# Editing a minibinder against a TlpA family disulfide reductase

The surface covered by the binder was a patchwork of helix and loop, with alanine, leucine and valine side chains lying among arginines, a lysine and a histidine. It belonged to a TlpA family protein disulfide reductase from a Gammaproteobacteria bacterium. The binder was a helical miniprotein of 78 residues that faced this surface with its second and third helices. All structures and effects on binding described here were computed rather than measured.

Target sequence: MISRRACLALPLLLAAAPAGAHHVQFEVLRPGDFAARVAARSGKAFLLVLWSLACEPCRPDLELLRELRRRHPAMPLALLSTDGVALQEAAGKVLLAHGLEHEANWIMVNRNNLGLREEIDPAWDGAVPRAYFYDASGRREAVAGPLERRRVEAWLASLEPAA

Starting binder sequence: MKKEYKADLEKLLAAARANLAGDYSLYPEDQIIIVVENDEDDDPELAYLLGSIAEHIDKGMEEGIAYLERLIAEIDAQ

Folding the sequences together gives this model.
């Protein structure tokens, strides 16, 4: 009769996956990886936002991105932490606190990796906040300093096909 | 700054001082910050602080040590 109730009390006990609730999946960038990562998005526009834990002006940007995601569910976004893998847990907790844990989150293999900085943009001095607006052809526009809501929303509007 | 960070800052300071003296037994030079890992309680202020400490360490271990000493003194003055 009823052996199915007690016999299976164990099967899913260990399947609790708290990692999804408090864990950020980072893609680690090593020298040589950046071009391929951008090429994987070829044919699609996206916004690349660079940030670090020590960057106080980055904090309002992270909150703005949280708000923009709510208003623009399809916003094509990737974030790159310049903090390095040694700070991956700390960077992940900040992303979680700003509701960005499920975004495309990249992290440099080590803090402020010089090879990656040159690979990303030889004209960039490594300062954050920094962003790159990529179009579908792979052309980009660099923006130094804090993100502006109007700038991002105007860019998002330019991506929509004719209404 | 939360007073409970003092224990974490003291762990970092001990690791930084050991590293400056050439003793990497606690952590390799580029990984001292791992001695204080954030747990699941979501303390983003500690995470930001760890980032600032790492930035000072990048300027030189003596700079990192001086910064850690100032942070601990700040807690002690509360």
């Amino acid at each position: 009769m009823i052996s199915r109730r007690a016999c299976l009390a164990l099967p899913l006990l260990l399947a609790a996956a708290p990692a999804g609730a408090h864990h950020v999946q980072f893609e680690v960038l090593r020298p040589g990886d950046f071009a391929a990562r951008v090429a994987a998005r070829s044919g699609k526009a996206f916004l690349l936002v660079l940030w670090s834990l020590a960057c106080e002006p980055c904090r309002p940007d992270l909150e703005l991105l949280r708000e923009l995601r709510r208003r623009h569910p399809a916003m094509p976004l990737a974030l790159l932490s310049t903090d390095g893998v040694a700070l991956q847990e700390a960077a992940g907790k900040v992303l979680l606190a700003h509701g960005l844990e499920h975004e495309a989150n990249w992290i440099m293999v080590n803090r402020n990796n010089l090879g990656l900085r040159e690979e990303i943009d030889p004209a960039w001095d490594g300062a954050v906040p920094r962003a790159y607006f990529y179009d579908a052809s792979g052309r980009r526009e660099a923006v130094a300093g804090p993100l502006e809501r109007r700038r991002v929303e105007a860019w998002l509007a330019s991506l929509e096909p004719a209404a | 700054m939360k007073k409970e960070y003092k224990a974490d800052l003291e762990k970092l300071l001990a690791a930084a001082r050991a590293n400056l003296a050439g003793d990497y037994s606690l952590y390799p030079e580029d990984q001292i910050i791992i001695v204080v890992e954030n747990d699941e309680d979501d303390d983003p202020e500690l995470a930001y602080l760890l980032g600032s400490i790492a930035e000072h360490i990048d300027k030189g271990m003596e700079e990192g040590i001086a910064y850690l000493e100032r942070l601990i003194a700040e807690i002690d003055a509360q």

Each trial made one edit to the current lead, the best design up to that point, and was judged against it. The starting binder was the first lead.

## Trial 1: Leucine in place of Tyr48

There was reason to expect that leucine in place of Tyr48 would make binding much weaker. From the binder's third helix, the tyrosine had rested against the target's Leu53, Arg59 and Val94 and hydrogen-bonded to His98. Leucine is shorter and has no hydroxyl, so it probably could not do both jobs. The variant could not be placed reliably on the target.

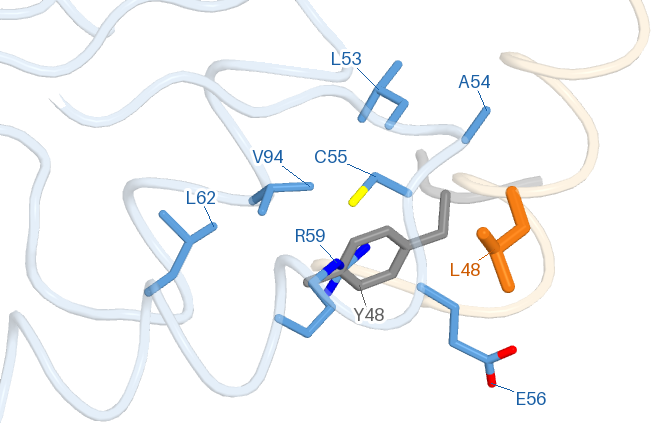
Leucine in place of binder Tyr48 near target Leu53, Arg59 and Val94, with the old side chain gray, the new one orange and target residues blue. These views use one predicted model apiece and draw its polar contacts as dashes; the description keeps to bonds found in a majority of the models.

## Trial 2: Glutamine in place of Asp58

For glutamine in place of Asp58, the predicted verdict was severe impairment of binding. The aspartate, also on the third helix, had formed a salt bridge with the target's Arg111. Glutamine can hydrogen-bond but carries no charge, which may be why no dependable complex emerged.

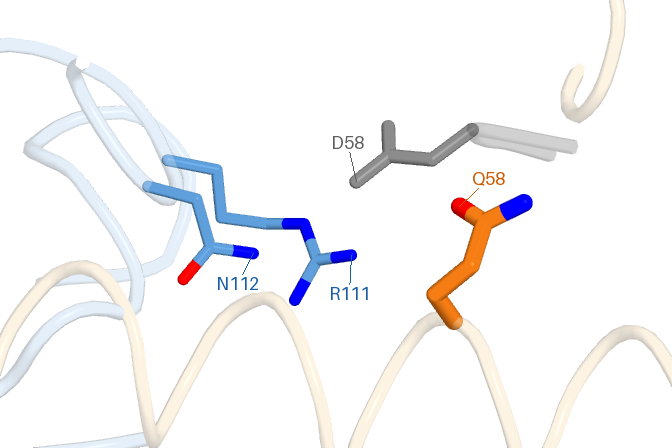
Glutamine in place of binder Asp58, overlaid on the earlier pose beside target Arg111 and Asn112.

## Trial 3: Arginine in place of Ser52

With arginine in place of Ser52, the binder was predicted to bind far less avidly. This third-helix serine had only grazed the target's Ala54, and the variant's position was uncertain. A long, positive side chain may have been unwelcome on a surface already bearing arginines.

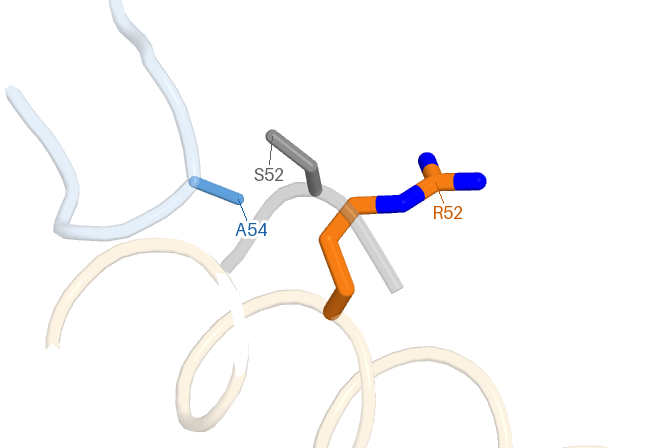
Arginine in place of binder Ser52, near target Ala54.

## Trial 4: Tyrosine in place of Gly51

Tyrosine in place of Gly51 left the binder's modelled hold much looser, with no settled binding arrangement. The glycine had brushed the target's Leu53 and Ala54. Having no side chain, it may have let the third helix approach closely where an aromatic ring would not fit.

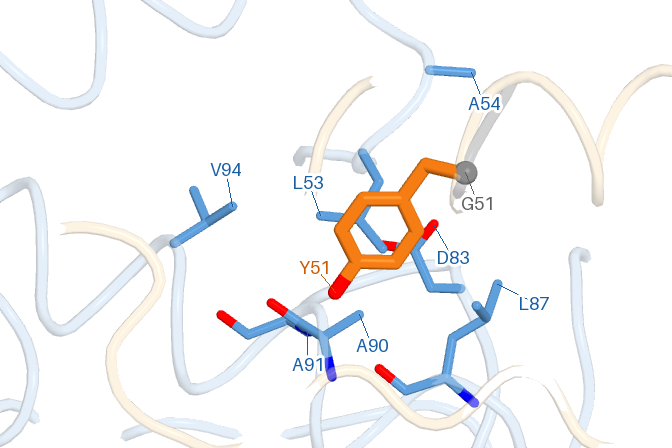
Tyrosine in place of binder Gly51, overlaid on the earlier pose near target Leu53, Ala54 and Leu87.

## Trial 5: Glycine in place of Tyr48

Following the introduction of glycine in place of Tyr48, predicted binding was sharply reduced. The edit removed the whole side chain that had met the target's Leu53, Arg59, Val94 and His98, and no credible complex remained. Glycine's flexibility may also have unsettled the helix.

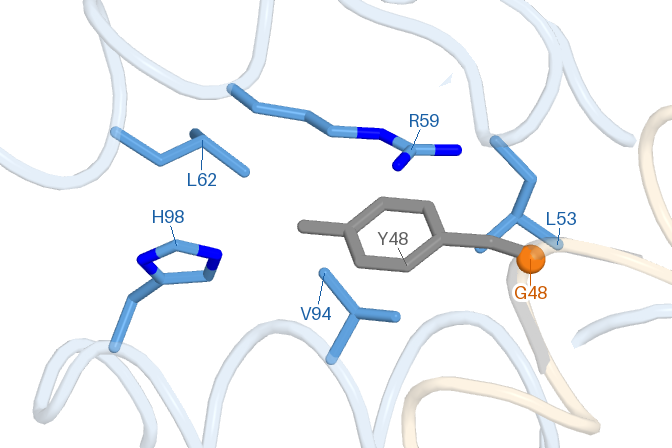
Glycine in place of binder Tyr48, overlaid on the earlier pose near target Leu53, Arg59, Val94 and His98.

## Trial 6: Methionine in place of Asp30

Methionine in place of Asp30 greatly weakened computed binding. The aspartate, on the second helix, had only skimmed the target's Ala86. So light a contact did not explain why swapping an acid for a nonpolar chain left the docking in doubt.

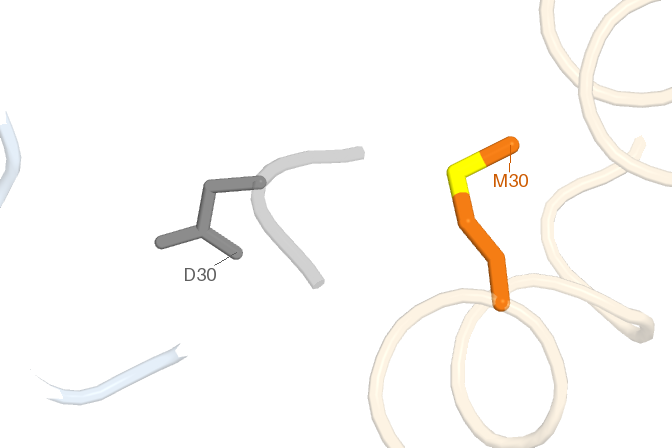
Methionine in place of binder Asp30, overlaid on the earlier pose, with no target residue close enough to draw.

## Trial 7: Phenylalanine in place of Ile34

Phenylalanine in place of Ile34 was expected to make binding far weaker. The isoleucine, on the second helix, had leaned on the target's Ala86, whereas the variant found no reliable seat. Both residues are hydrophobic, so the ring's size or shape was the likelier problem.

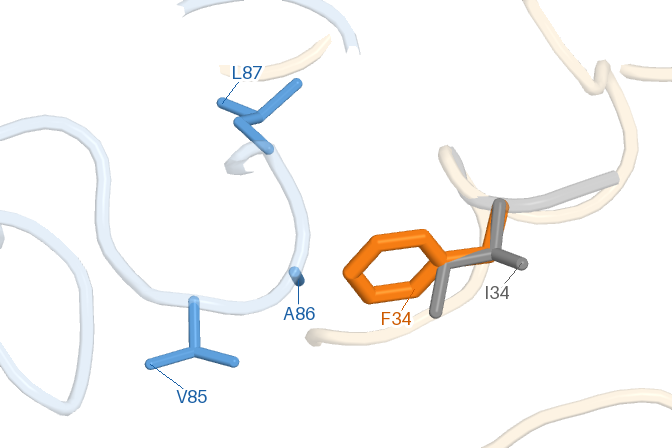
Phenylalanine in place of binder Ile34, overlaid on the earlier pose near target Val85, Ala86 and Leu87.

## Trial 8: Glutamate in place of Asp42

With glutamate in place of Asp42, the computed verdict was major impairment. This loop aspartate had lightly touched the target's Leu96. Glutamate kept the charge and added only a methylene group, and the contacts did not reveal why the complex became so uncertain.

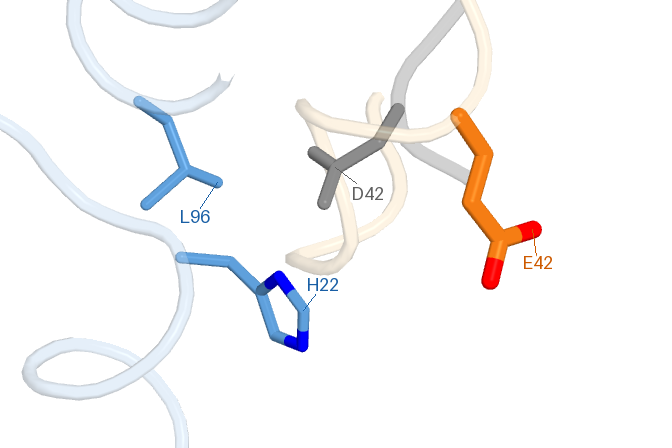
Glutamate in place of binder Asp42, overlaid on the earlier pose near target His22 and Leu96.

## Trial 9: Threonine in place of Tyr5

Given threonine in place of Tyr5, the binder was modelled as binding much less avidly, without a trustworthy position. The tyrosine sat on the first helix and had no consistent target contact. Its ring may have supported the binder's own fold, but the interface offered no explanation.

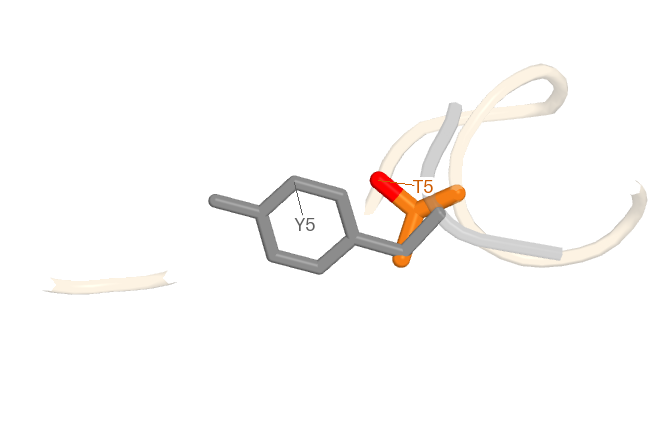
Threonine in place of binder Tyr5, overlaid on the earlier pose, with no target residue close enough to draw.

## Trial 10: Leucine in place of Asp58

Leucine in place of Asp58 left the predicted hold far looser, and the pose doubtful. Leucine branches much as aspartate does but cannot form a salt bridge with the target's Arg111. Together with the glutamine result, this suggested that charge mattered more than shape.

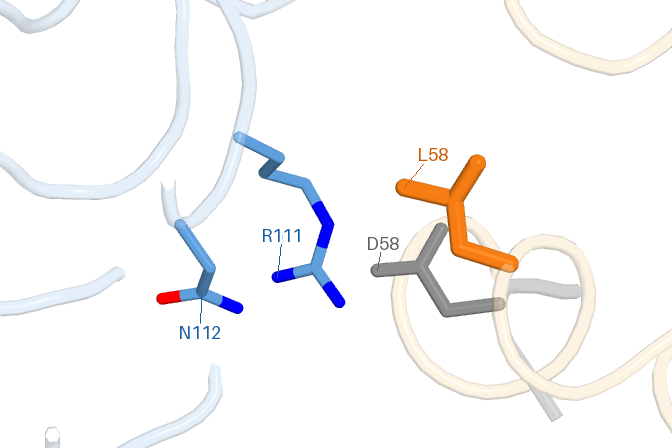
Leucine in place of binder Asp58, overlaid on the earlier pose beside target Arg111 and Asn112.

## Trial 11: Methionine in place of Tyr48

With methionine in place of Tyr48, modelled binding fell steeply. Although long and flexible, methionine offered neither a flat ring for the target's Leu53, Arg59 and Val94 nor a hydroxyl for His98. No convincing complex formed, suggesting that hydrophobic bulk alone was insufficient.

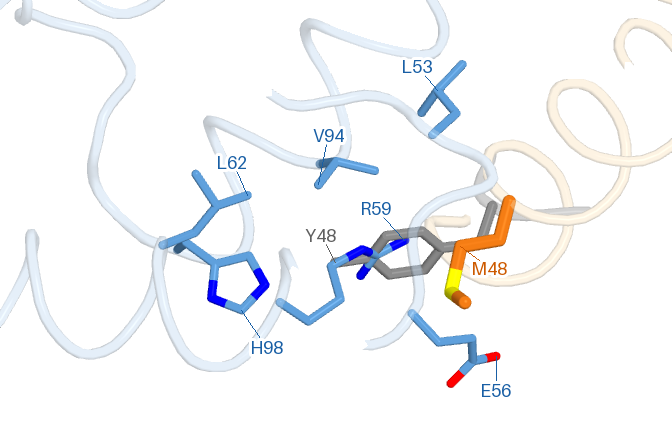
Methionine in place of binder Tyr48, near target Leu53, Arg59, Val94 and His98.

## Trial 12: Lysine in place of Glu37

Lysine in place of Glu37 greatly strengthened predicted binding. On the second helix, the glutamate had made no lasting target contact, and the lysine only brushed the target's Glu89. Reversing the charge plausibly turned repulsion into attraction, since charges interact without close packing. This variant became the current lead, and Lys37 was carried forward.

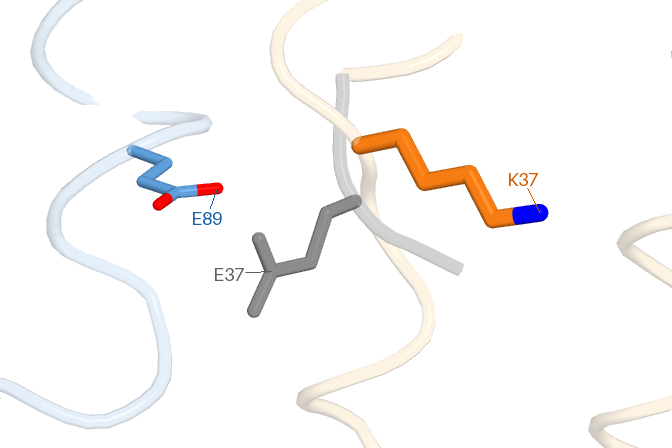
Lysine in place of binder Glu37, near target Glu89.

## Trial 13: Lysine in place of Ile33

There was reason to expect stronger binding from lysine in place of Ile33. The isoleucine had lain against the target's Ala86 and Leu87, while the lysine, whose stem is nonpolar, kept only Ala86. Elsewhere on the second helix, Ile34 lost contact with Ala86, Glu29 gained it, and Val36 settled against the target's Glu89 and Ala90. The benefit may have come from this reseating of the helix. Lys33 joined Lys37 in the current lead.

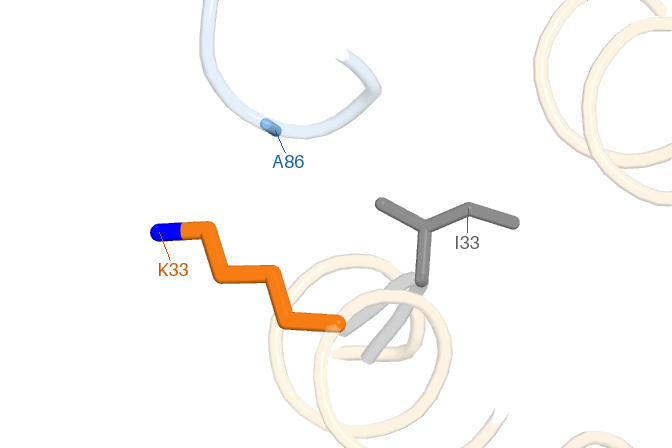
Lysine in place of binder Ile33 near target Ala86, with the old binder overlaid on the new pose.

## Trial 14: Isoleucine in place of Tyr48

For isoleucine in place of Tyr48, the predicted verdict was severe impairment. A short, branched chain presumably could not cover the target's Leu53, Arg59 and Val94, and it had no polar group for His98. Even with both new lysines present, the binder could not be positioned with confidence.

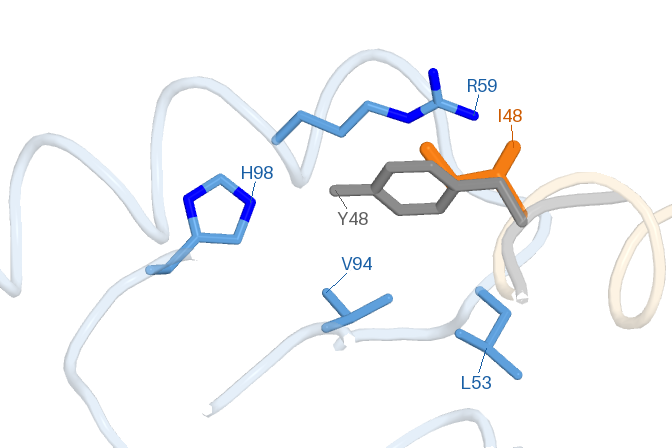
Isoleucine in place of binder Tyr48, overlaid on the earlier pose near target Leu53, Arg59, Val94 and His98.

## Trial 15: Alanine in place of Val36

With alanine in place of Val36, the binder was expected to bind about as before. The valine had touched the target's Glu89, Ala90 and Lys93. Alanine kept the first two and met Lys93 through a backbone hydrogen bond. The binder's Asp42 gained a salt bridge to Lys93, while its Asp39 lost packing against Lys93 and its Pro44 against Val94. These shifts apparently balanced, and the current lead kept valine.

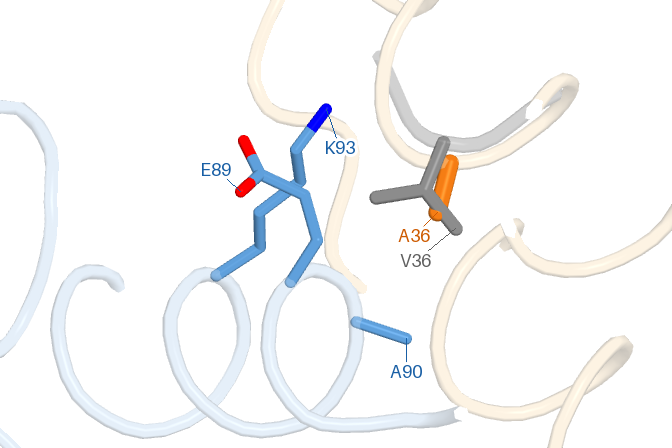
Alanine in place of binder Val36, near target Glu89, Ala90 and Lys93.

## Trial 16: Alanine in place of Asp58

Alanine in place of Asp58 left the computed hold much looser than the current lead's, with no reliable docking. Alanine is small and suits helices, so crowding was an unlikely cause. As with glutamine and leucine, the simplest reading was that the target's Arg111 had lost its negative partner.

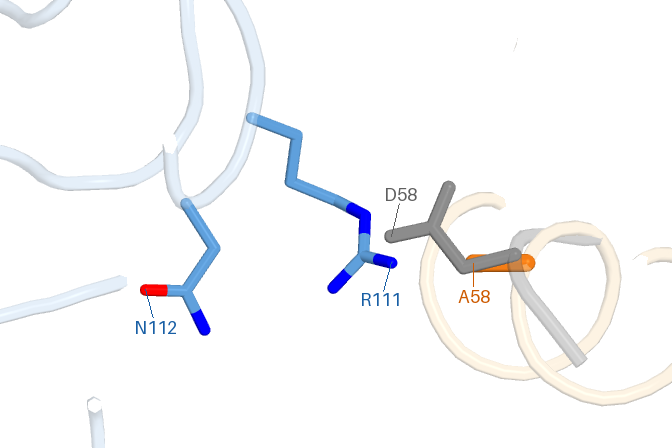
Alanine in place of binder Asp58, near target Arg111 and Asn112.

## Trial 17: Isoleucine in place of Ala54

With isoleucine in place of the binder's Ala54, predicted binding was enhanced. Both residues lay against the target's Arg111, but isoleucine probably offered more nonpolar surface to the arginine's stem. Contacts with the target's Lys93 also shifted: the binder's Val36 gained a backbone hydrogen bond, Asp42 gained packing and a salt bridge, and Asp39 lost its packing. The variant became the current lead.

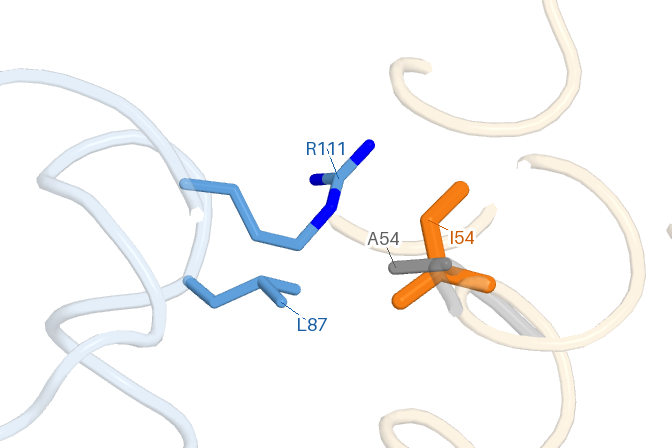
Isoleucine in place of binder Ala54, near target Leu87 and Arg111.

## The resulting design

The best design overall combined Lys33, Lys37 and Ile54. Its interface was modelled with confidence, and its predicted binding was far better than the starting binder's.

Final binder sequence: MKKEYKADLEKLLAAARANLAGDYSLYPEDQIKIVVKNDEDDDPELAYLLGSIIEHIDKGMEEGIAYLERLIAEIDAQ

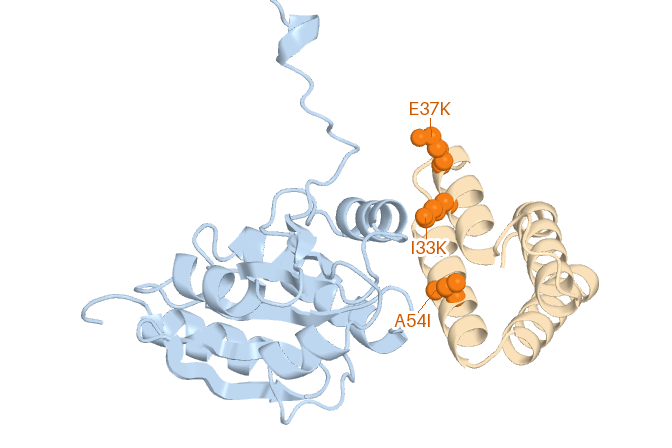
The whole final complex, with the target pale blue, the binder pale orange and side chains that differ from the start as orange spheres.

## What this target wants from a binder

The predictions favored tyrosine at binder position 48, covering the target's Leu53, Arg59 and Val94 and hydrogen-bonding to His98, although no trial separated the ring's role from the hydroxyl's. They also favored both charge and packing around the target's Arg111, with the binder's Asp58 forming a salt bridge and Ile54 providing a nonpolar surface. The binder's Glu29 also paired with Arg111 in the final model.

On the second helix, lysine was preferred at position 37, near the target's Glu89, and at position 33, against Ala86, while position 36 accepted valine or alanine. The acidic loop residues Asp39 and Asp42 engaged the target's Lys93. The binder's Pro44, Ala47 and Glu55 rested on the target's Ala97, Ala90 and Ala54, respectively, but were never varied.

The predictions argued against removing the ring at position 48 or the charge at 58, keeping an acid at 37, and adding bulk at 34, 51 or 52. They also favored retaining Tyr5, Asp30 and Asp42, for reasons the contacts at the time left unexplained.